# A nanobody against the helical surface of PolX

A lysine projects from a helix in the middle of this site, with acidic residues just before it in the chain and aromatic rings nearby. It belongs to the DNA polymerase/3'-5' exonuclease PolX from Verrucomicrobiota, and the binder facing it is a 113-residue nanobody. All structures and outcomes here are computed rather than measured, so real binding may differ.

Target sequence: MMEKNDIASVLDEIATFMELTGENPFKIRAYSAGARILENMTEDLGEVIASGKLADIPGLGEALVDKITTLRRDGVLPFHQKLKASIPAGLLEVMQIPGSARRRSARSGRSSPSRISRN

Starting nanobody: QVQLQESGGGLVQPGGSLRLSCAASGTTFNLDDMGWYRQAPGKERELVASIYEDGDTKYAESVEGRFTISRDNVKNTLYLQMNSLKPEDTAMYYCRDPWTGSWGQGTQVTVSS

Here is the predicted structure of the unmutated complex.
Amino acid sequence: MMEKNDIASVLDEIATFMELTGENPFKIRAYSAGARILENMTEDLGEVIASGKLADIPGLGEALVDKITTLRRDGVLPFHQKLKASIPAGLLEVMQIPGSARRRSARSGRSSPSRISRN
Amino acid sequence: QVQLQESGGGLVQPGGSLRLSCAASGTTFNLDDMGWYRQAPGKERELVASIYEDGDTKYAESVEGRFTISRDNVKNTLYLQMNSLKPEDTAMYYCRDPWTGSWGQGTQVTVSS
């Protein structure tokens, strides 16, 4: 079972990839906020899921609760893997540099050479 | 805000087929993570089929192999193809967007014996 902070990291990465591909800003914000909610949670995630109370947490909608539950159970979310595979290799390399310039990279891979790196 | 409108319900004989549509408007959301639900008289609403962001699908055991969920993001329309219909499938059918919590108004499916 995936740990809470690892799940939060996956949600953040999804938000980043969705920014790069120009996805719906509402969903991007939901993934990012969900990551913060998990990081700040003091309760045991396994117990919260088992009791059905994850959906009661403000800021976690039904869709996101389902994805968190899947990650906890399976350690992988197929959407995340497919989304990562859809990112051009050059863009993915830039994003892996510490202090990533993720927001500038979302504009265009062709006009955003690897040197966007540190921002 | 998303608005959802179901259509395609009707009266059909056992063994027949119907195709339900759910037109989404008022938003630019993709039709990802959406689902079809149904509520038979005197019963609780139940999930029938879901389609996720990656295109993966899940079905209630009672409909697996007979129903197919699909989407057309160009037309902003979610579909439920219903084959080999049984009297047990009689219900009001709803589509739902779990990102916004929105429901459609429903479309009645009646499978007469």

Numbering is sequential along each chain and follows no antibody scheme. That lysine is the target's K67, which begins salt-bridged to the binder's D33 and E53. The nanobody's CDR1 lies by the target's N24 and K27, CDR2 reaches F79 and K82, and CDR3 runs from E62 across to F26 and Y31. Each mutant is made from the best design so far, the reference, and compared with it.

## The CDR1 edge

Within the binder, the T28A change decreases predicted affinity for the target. The threonine only grazes the target's N24, yet the alanine mutant cannot be placed with confidence. So marginal a contact does not explain the loss, though the threonine may help shape its own loop.

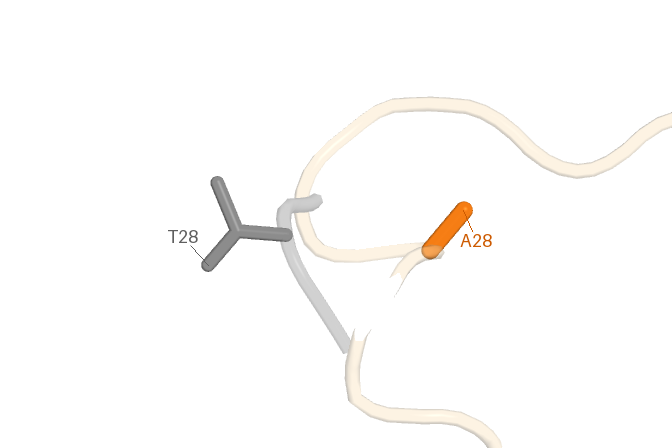
T28A laid onto the reference pose, with the old side chain gray and the new one orange; target residues, blue in these close-ups, are too distant to be drawn. Only one of the repeated predictions is pictured each time, with dashes for its possible hydrogen bonds; some don't hold up in repeat predictions, and the text doesn't count them.

With N30F and D32R in place, predicted binding falls steeply. The binder's N30 sits at the fringe of the target's E23 and K27, while its D32 forms a salt bridge with K27. The mutant has no reliable pose. An arginine facing a lysine is an obvious suspect, but the new phenylalanine could contribute too.

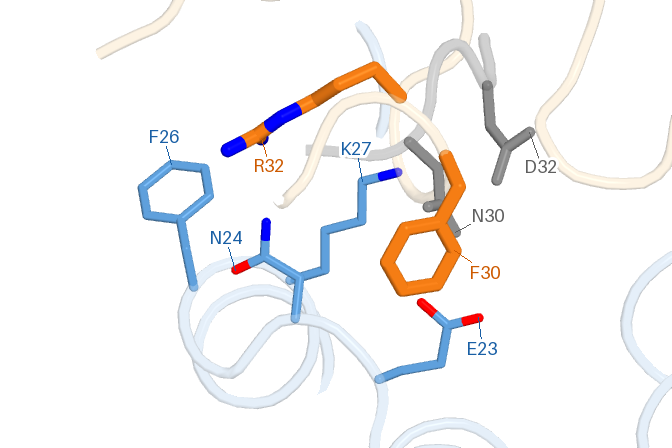
N30F and D32R laid onto the reference pose, near the target's E23, N24, F26 and K27.

Modelling D32F suggests far poorer binding to the target, again with an uncertain pose. Here the aspartate is replaced on its own. A phenyl ring cannot form its salt bridge with the target's K27, so I infer that the charge pair matters, although the added bulk may also hurt.

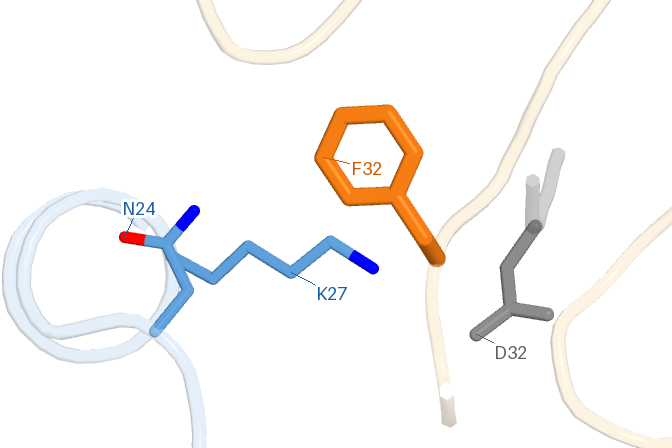
D32F beside the target's N24 and K27.

## CDR3 and the flanking loops

For R96L, predicted affinity is greatly diminished against the reference. The binder's R96, in CDR3, lies along the target's E62 and forms a salt bridge with it. Leucine is shorter and uncharged, and the mutant finds no convincing position, probably because that pairing helps anchor the loop.

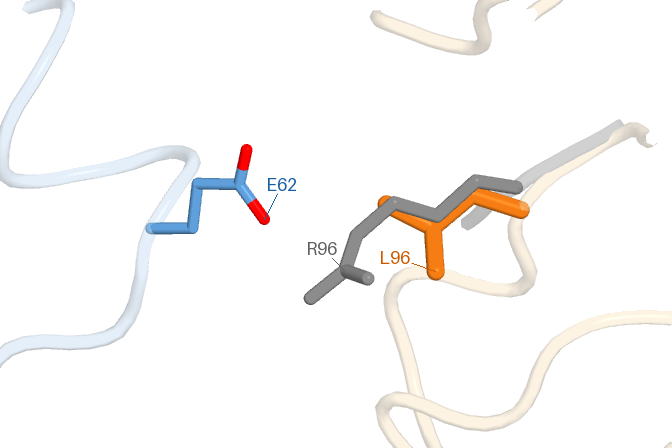
R96L laid onto the reference pose, opposite the target's E62.

In the F29W and Y52F mutant, the modelled interaction is weakened. The binder's F29 rests on the target's N24, and its Y52, in CDR2, just reaches D66. One ring grows and the other loses its hydroxyl, but without a dependable pose or the single mutants I cannot say which is responsible.

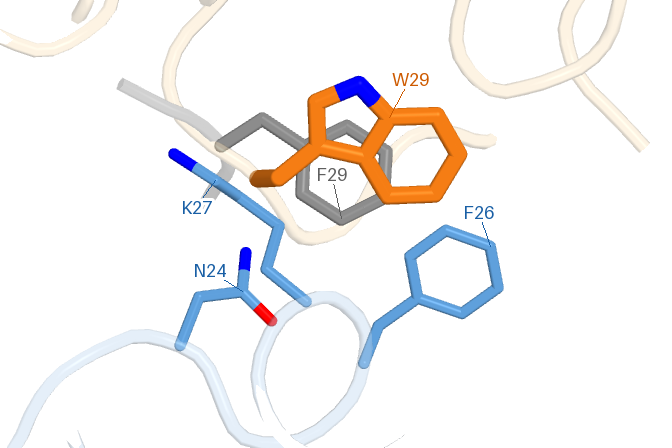
F29W among the target's N24, F26 and K27.

Together, F29L and D54N sharply decrease the binder's predicted affinity. The first trims the side chain touching the target's N24. The second removes the charge from a CDR2 residue lying against the target's F79 and K82, while keeping it polar. The complex is too uncertain to show which change does the damage.

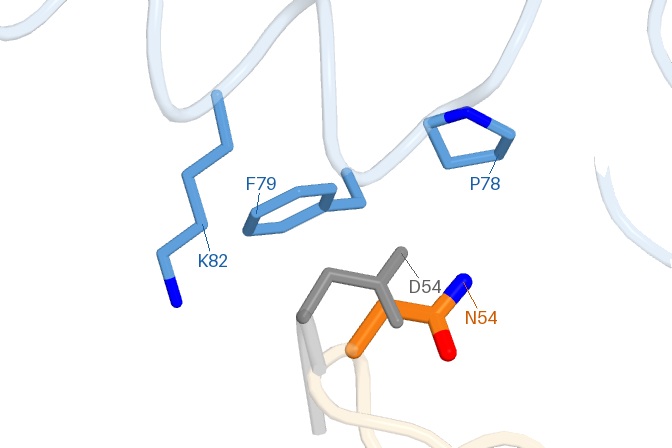
D54N next to the target's P78, F79 and K82.

With W99M in place, expected binding drops a long way. This CDR3 tryptophan nestles among the target's F26, K27, A30, Y31, A63 and K67, touching both helical stretches at once. Methionine is hydrophobic too, yet gives no trustworthy pose. The pocket seems to need the breadth and rigidity of the indole. None of the mutations so far is kept.

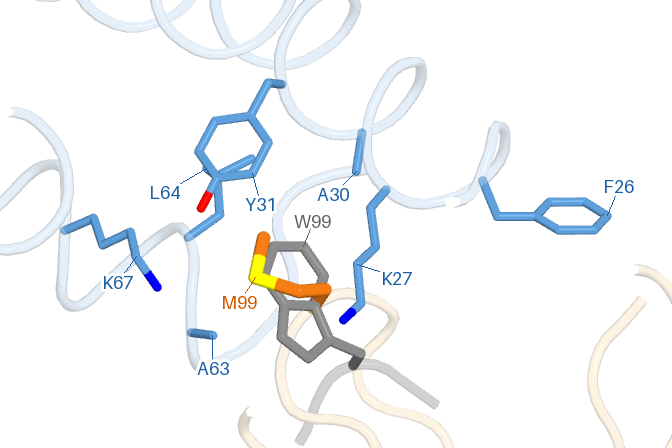
W99M in the pocket lined by the target's F26, K27, A30, Y31, A63, L64 and K67.

## CDR2 and the K67 helix

Modelling D54L suggests better binding to the target. Leucine keeps the aspartate's contacts with the target's F79 and K82 and adds P78. A proline, a phenyl ring and the aliphatic stem of a lysine make a largely nonpolar patch, which plausibly suits leucine better than a carboxylate despite the positive charge nearby. D54L becomes part of the reference.

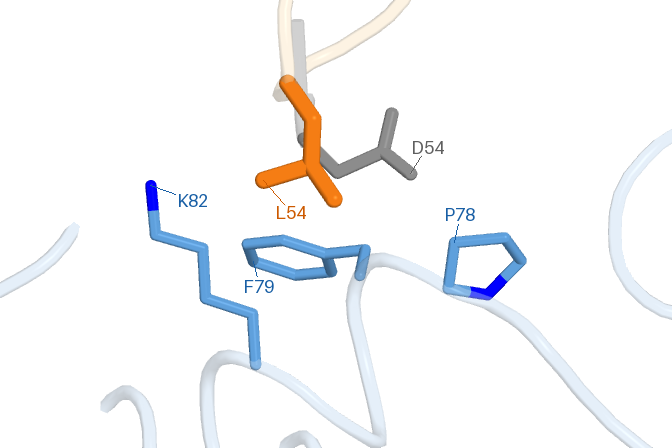
D54L against the target's P78, F79 and K82.

For E53D, predicted affinity falls far below that of the reference. The binder's glutamate forms a salt bridge with the target's K67 and leans on F79, and the aspartate does both as well. The contacts therefore do not account for the loss. Perhaps a side chain shorter by one methylene makes them only with poorer geometry.

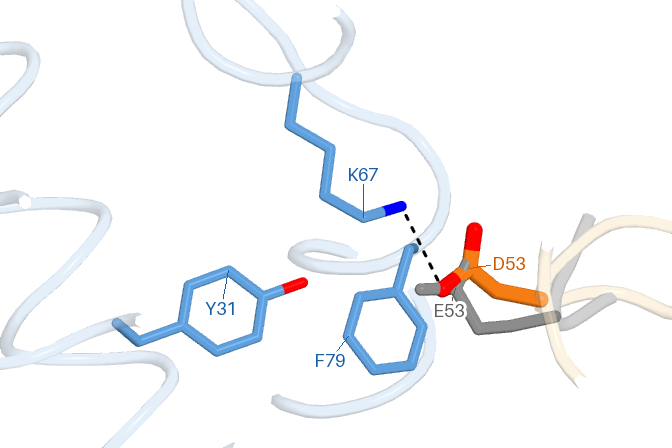
E53D with the target's Y31, K67 and F79.

In the D33M and P98K mutant, the predicted interaction is strengthened. At binder position 33, the salt bridge to the target's K67 gives way to a methionine lying across A63, D66 and K67. In CDR3, K98 retains the proline's contacts with the target's E62 and A63, including a backbone-to-backbone hydrogen bond with A63, and adds a salt bridge to D66. Elsewhere, the binder's F29 gains the target's F26 and K27, while W99 loses touch with K67.

Trading an acid for a neutral residue and adding a base makes sense opposite the target's E62 and D66, but I cannot divide the credit. Both mutations are carried forward.

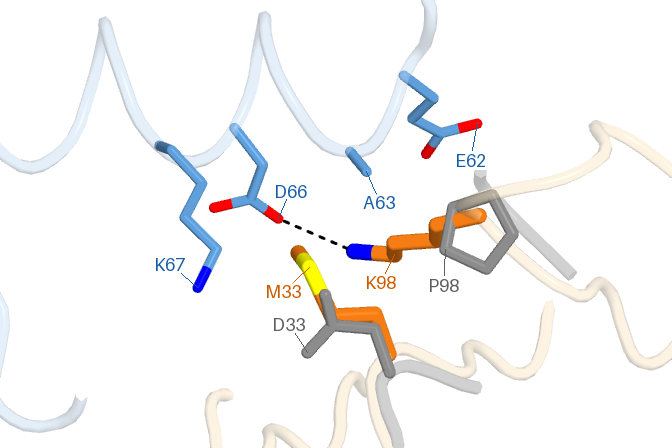
D33M and P98K along the target's E62, A63, D66 and K67.

Within the binder, the Y52W change increases predicted affinity. In the current reference, the tyrosine touches the target's D66 and hydrogen-bonds to it. Tryptophan gives up that bond but spreads over D66, K67 and T70, and the wider coverage of the helix appears to be worth more. The binder's K98 also gains a salt bridge to the target's E62, while M33 slips off D66. Y52W joins the reference.

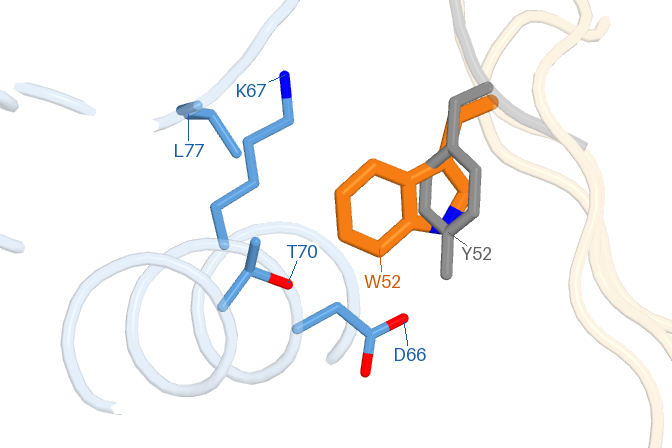
Y52W beside the target's D66, K67, T70 and L77.

## Around the target's K27, K67 and F79

With F29Y and D32Q in place, predicted binding falls heavily, and the pose becomes unreliable. Tyrosine adds a hydroxyl to the ring lying against the target's N24, F26 and K27, and glutamine removes the charge that pairs with K27. The result agrees with D32F, although the tyrosine may share the blame.

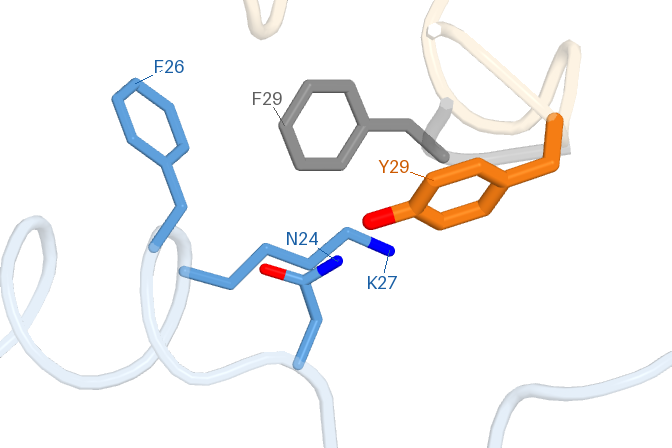
F29Y laid onto the reference pose, by the target's N24, F26 and K27.

Modelling E53R suggests much poorer binding. The glutamate's salt bridge to the target's K67 and its contact with F79 give way to a complex that cannot be placed securely. A long, positive side chain now faces a lysine, so repulsion and crowding are both plausible causes.

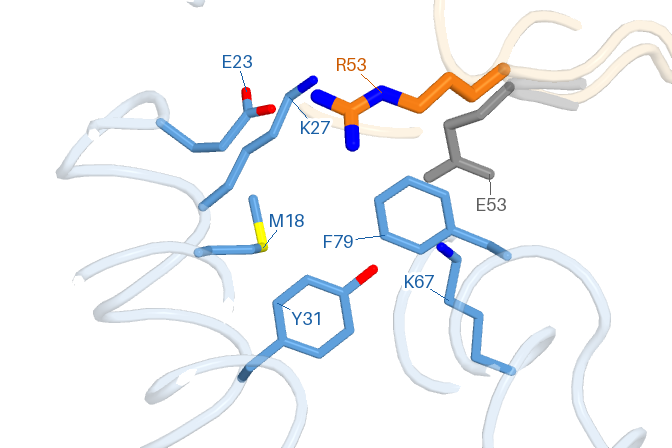
E53R laid onto the reference pose, with target residues including K27, Y31, K67 and F79.

For E53Y, expected affinity is likewise greatly diminished, with no credible pose. A ring might in principle sit well against the target's F79, but it cannot supply the salt bridge to K67. Since aspartate also does badly, this position seems to need both the charge and the length of glutamate.

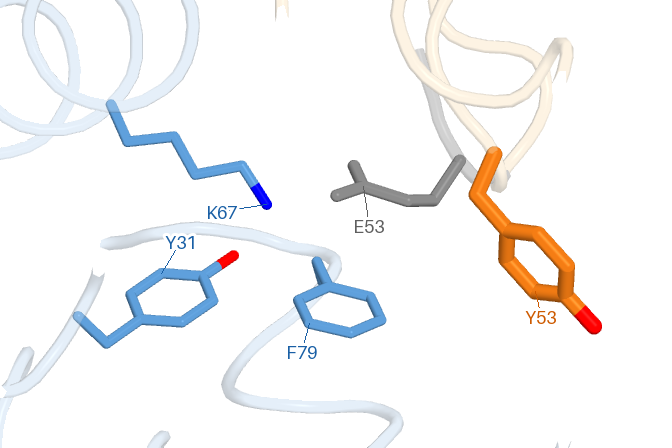
E53Y laid onto the reference pose, near the target's Y31, K67 and F79.

In the W52L mutant, the predicted interaction is weakened. Where the tryptophan covers the target's D66, K67 and T70, leucine only brushes D66. The binder's W99 regains contact with K67, which evidently does not compensate. Together with Y52W, this suggests that the position rewards a broad ring more than hydrophobicity alone.

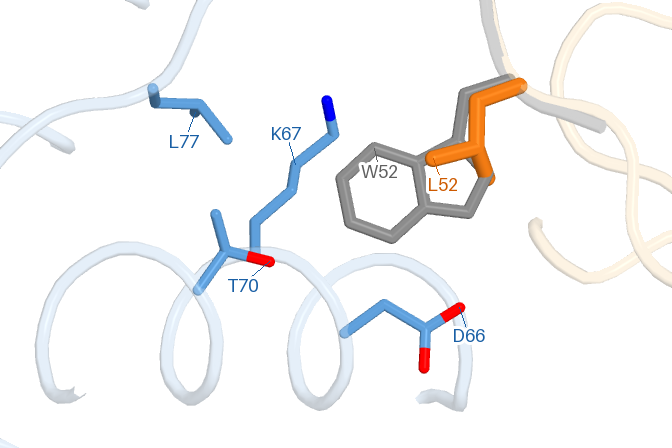
W52L with the target's D66, K67, T70 and L77.

The L54S change decreases the binder's predicted affinity. Serine leaves the target's F79 and K82 and hardly reaches P78, and the binder's nearby W52 loses the target's T70. Serine is uncharged, like leucine, so the earlier gain from D54L probably owes much to covering this patch with nonpolar bulk.

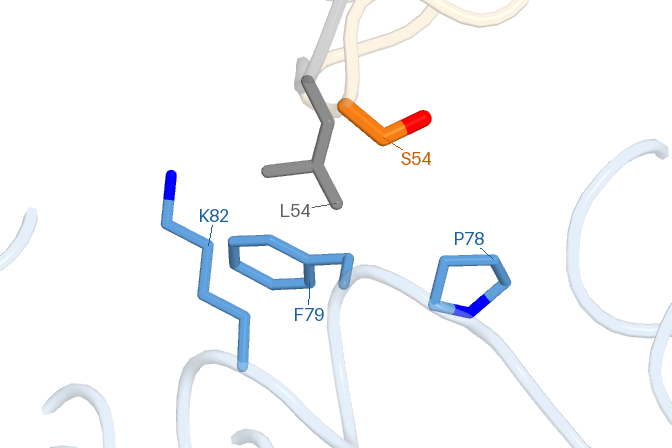
L54S opposite the target's P78, F79 and K82.

## CDR1 and the pocket by the target's F26

With F29L in place, predicted binding stays about level. Leucine loses the target's N24, keeps F26 and K27, and makes a backbone hydrogen bond to K27. An aromatic ring thus seems dispensable here. This casts some suspicion on D54N in the earlier pairing with F29L, though the background has since changed. The reference keeps F29.

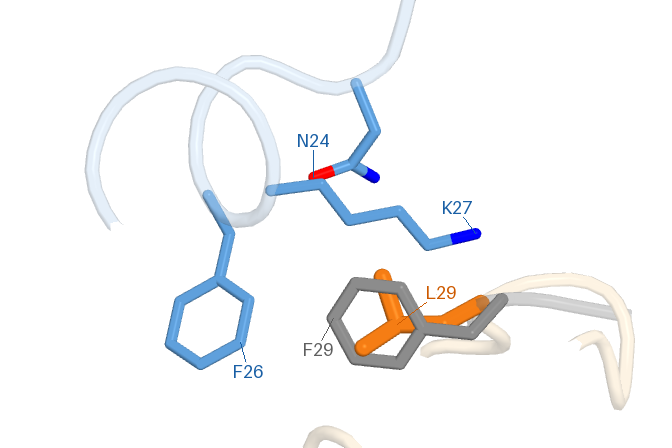
F29L beside the target's N24, F26 and K27.

Modelling L54R together with W99S suggests far poorer binding, with no well-defined pose. Arginine brings a positive charge to the patch formed by the target's P78, F79 and K82. Serine would leave the tryptophan's pocket, here the target's F26, K27, A30, Y31, A63 and L64, mostly empty. Given W99M, the serine may be damaging enough alone, so this says little about the arginine.

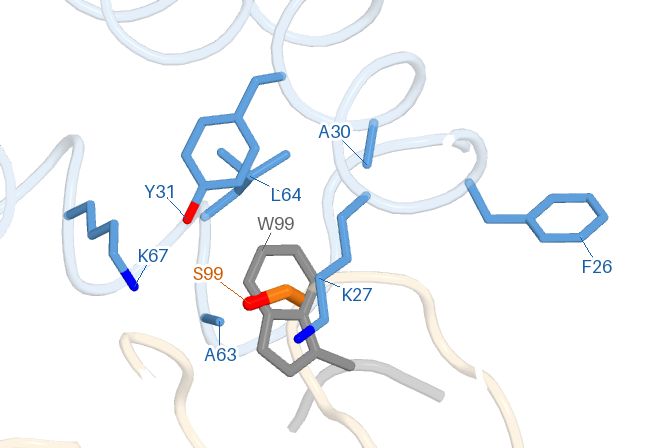
W99S among the target's F26, K27, A30, Y31, A63, L64 and K67.

For D32N with W99Q, predicted affinity is far below the reference. This mutant does give a pose to inspect. N32 makes only a hydrogen bond to the target's K27 in place of the salt bridge, and Q99 touches K27 but none of the rest of the pocket. The binder's F29 also comes away from the target's N24, F26 and K27. That whole side of the interface appears to loosen, though the two mutations cannot be weighed separately.

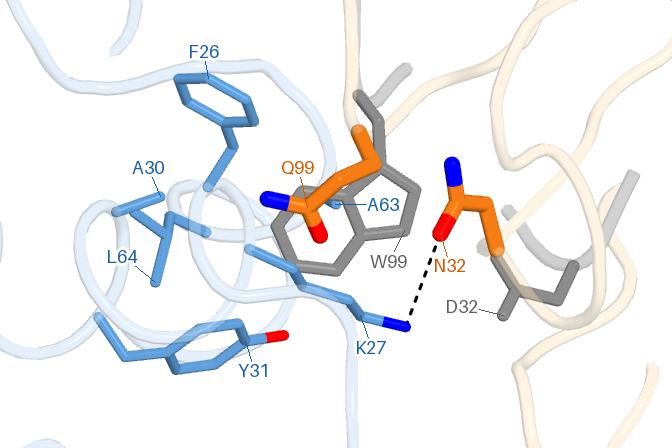
D32N and W99Q with the target's F26, K27, A30, Y31, A63 and L64.

## The whole interface

The best design carries D33M, Y52W, D54L and P98K. It is predicted to bind far better than the starting nanobody, and its interface is modelled with confidence.

Final nanobody: QVQLQESGGGLVQPGGSLRLSCAASGTTFNLDMMGWYRQAPGKERELVASIWELGDTKYAESVEGRFTISRDNVKNTLYLQMNSLKPEDTAMYYCRDKWTGSWGQGTQVTVSS

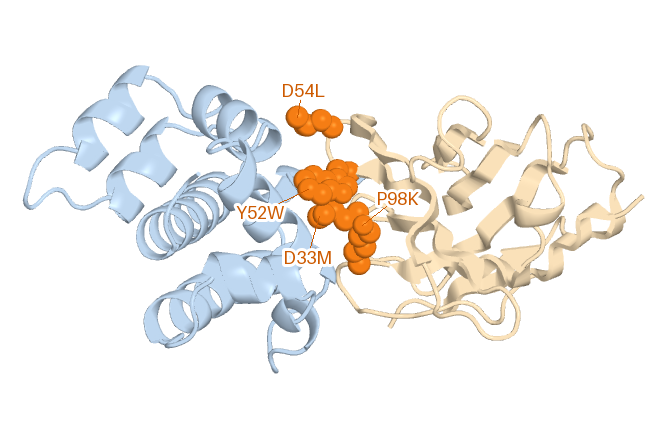
The final complex, with the target pale blue, the binder pale orange and the side chains of D33M, Y52W, D54L and P98K as orange spheres.

## What this target wants

The predictions favor a tryptophan at binder position 99, filling the pocket around the target's F26, Y31 and A63, with well-matched charges around it. These are aspartate at 32 for the target's K27, glutamate at 53 for K67, and arginine at 96 for E62. Lysine at 98, reaching the target's E62 and D66, and methionine at 33, over A63 and K67, are favored as a pair.

In CDR2, they favor nonpolar coverage on either side of the glutamate: tryptophan at 52 across the target's D66, K67 and T70, and leucine at 54 on P78, F79 and K82. Position 29 accepts phenylalanine or leucine, and threonine is preferred to alanine at 28. The framework's Y37 hydrogen-bonds to the target's E62, and the binder's K58 sits near the like-charged R73 of the target, but neither is tested.

The predictions argue against shrinking the side chains at 52, 54 or 99, and against removing the charge at 32, 53 or 96. Even a conservative swap needs care, since aspartate at 53 keeps the glutamate's partners and still carries a large predicted cost.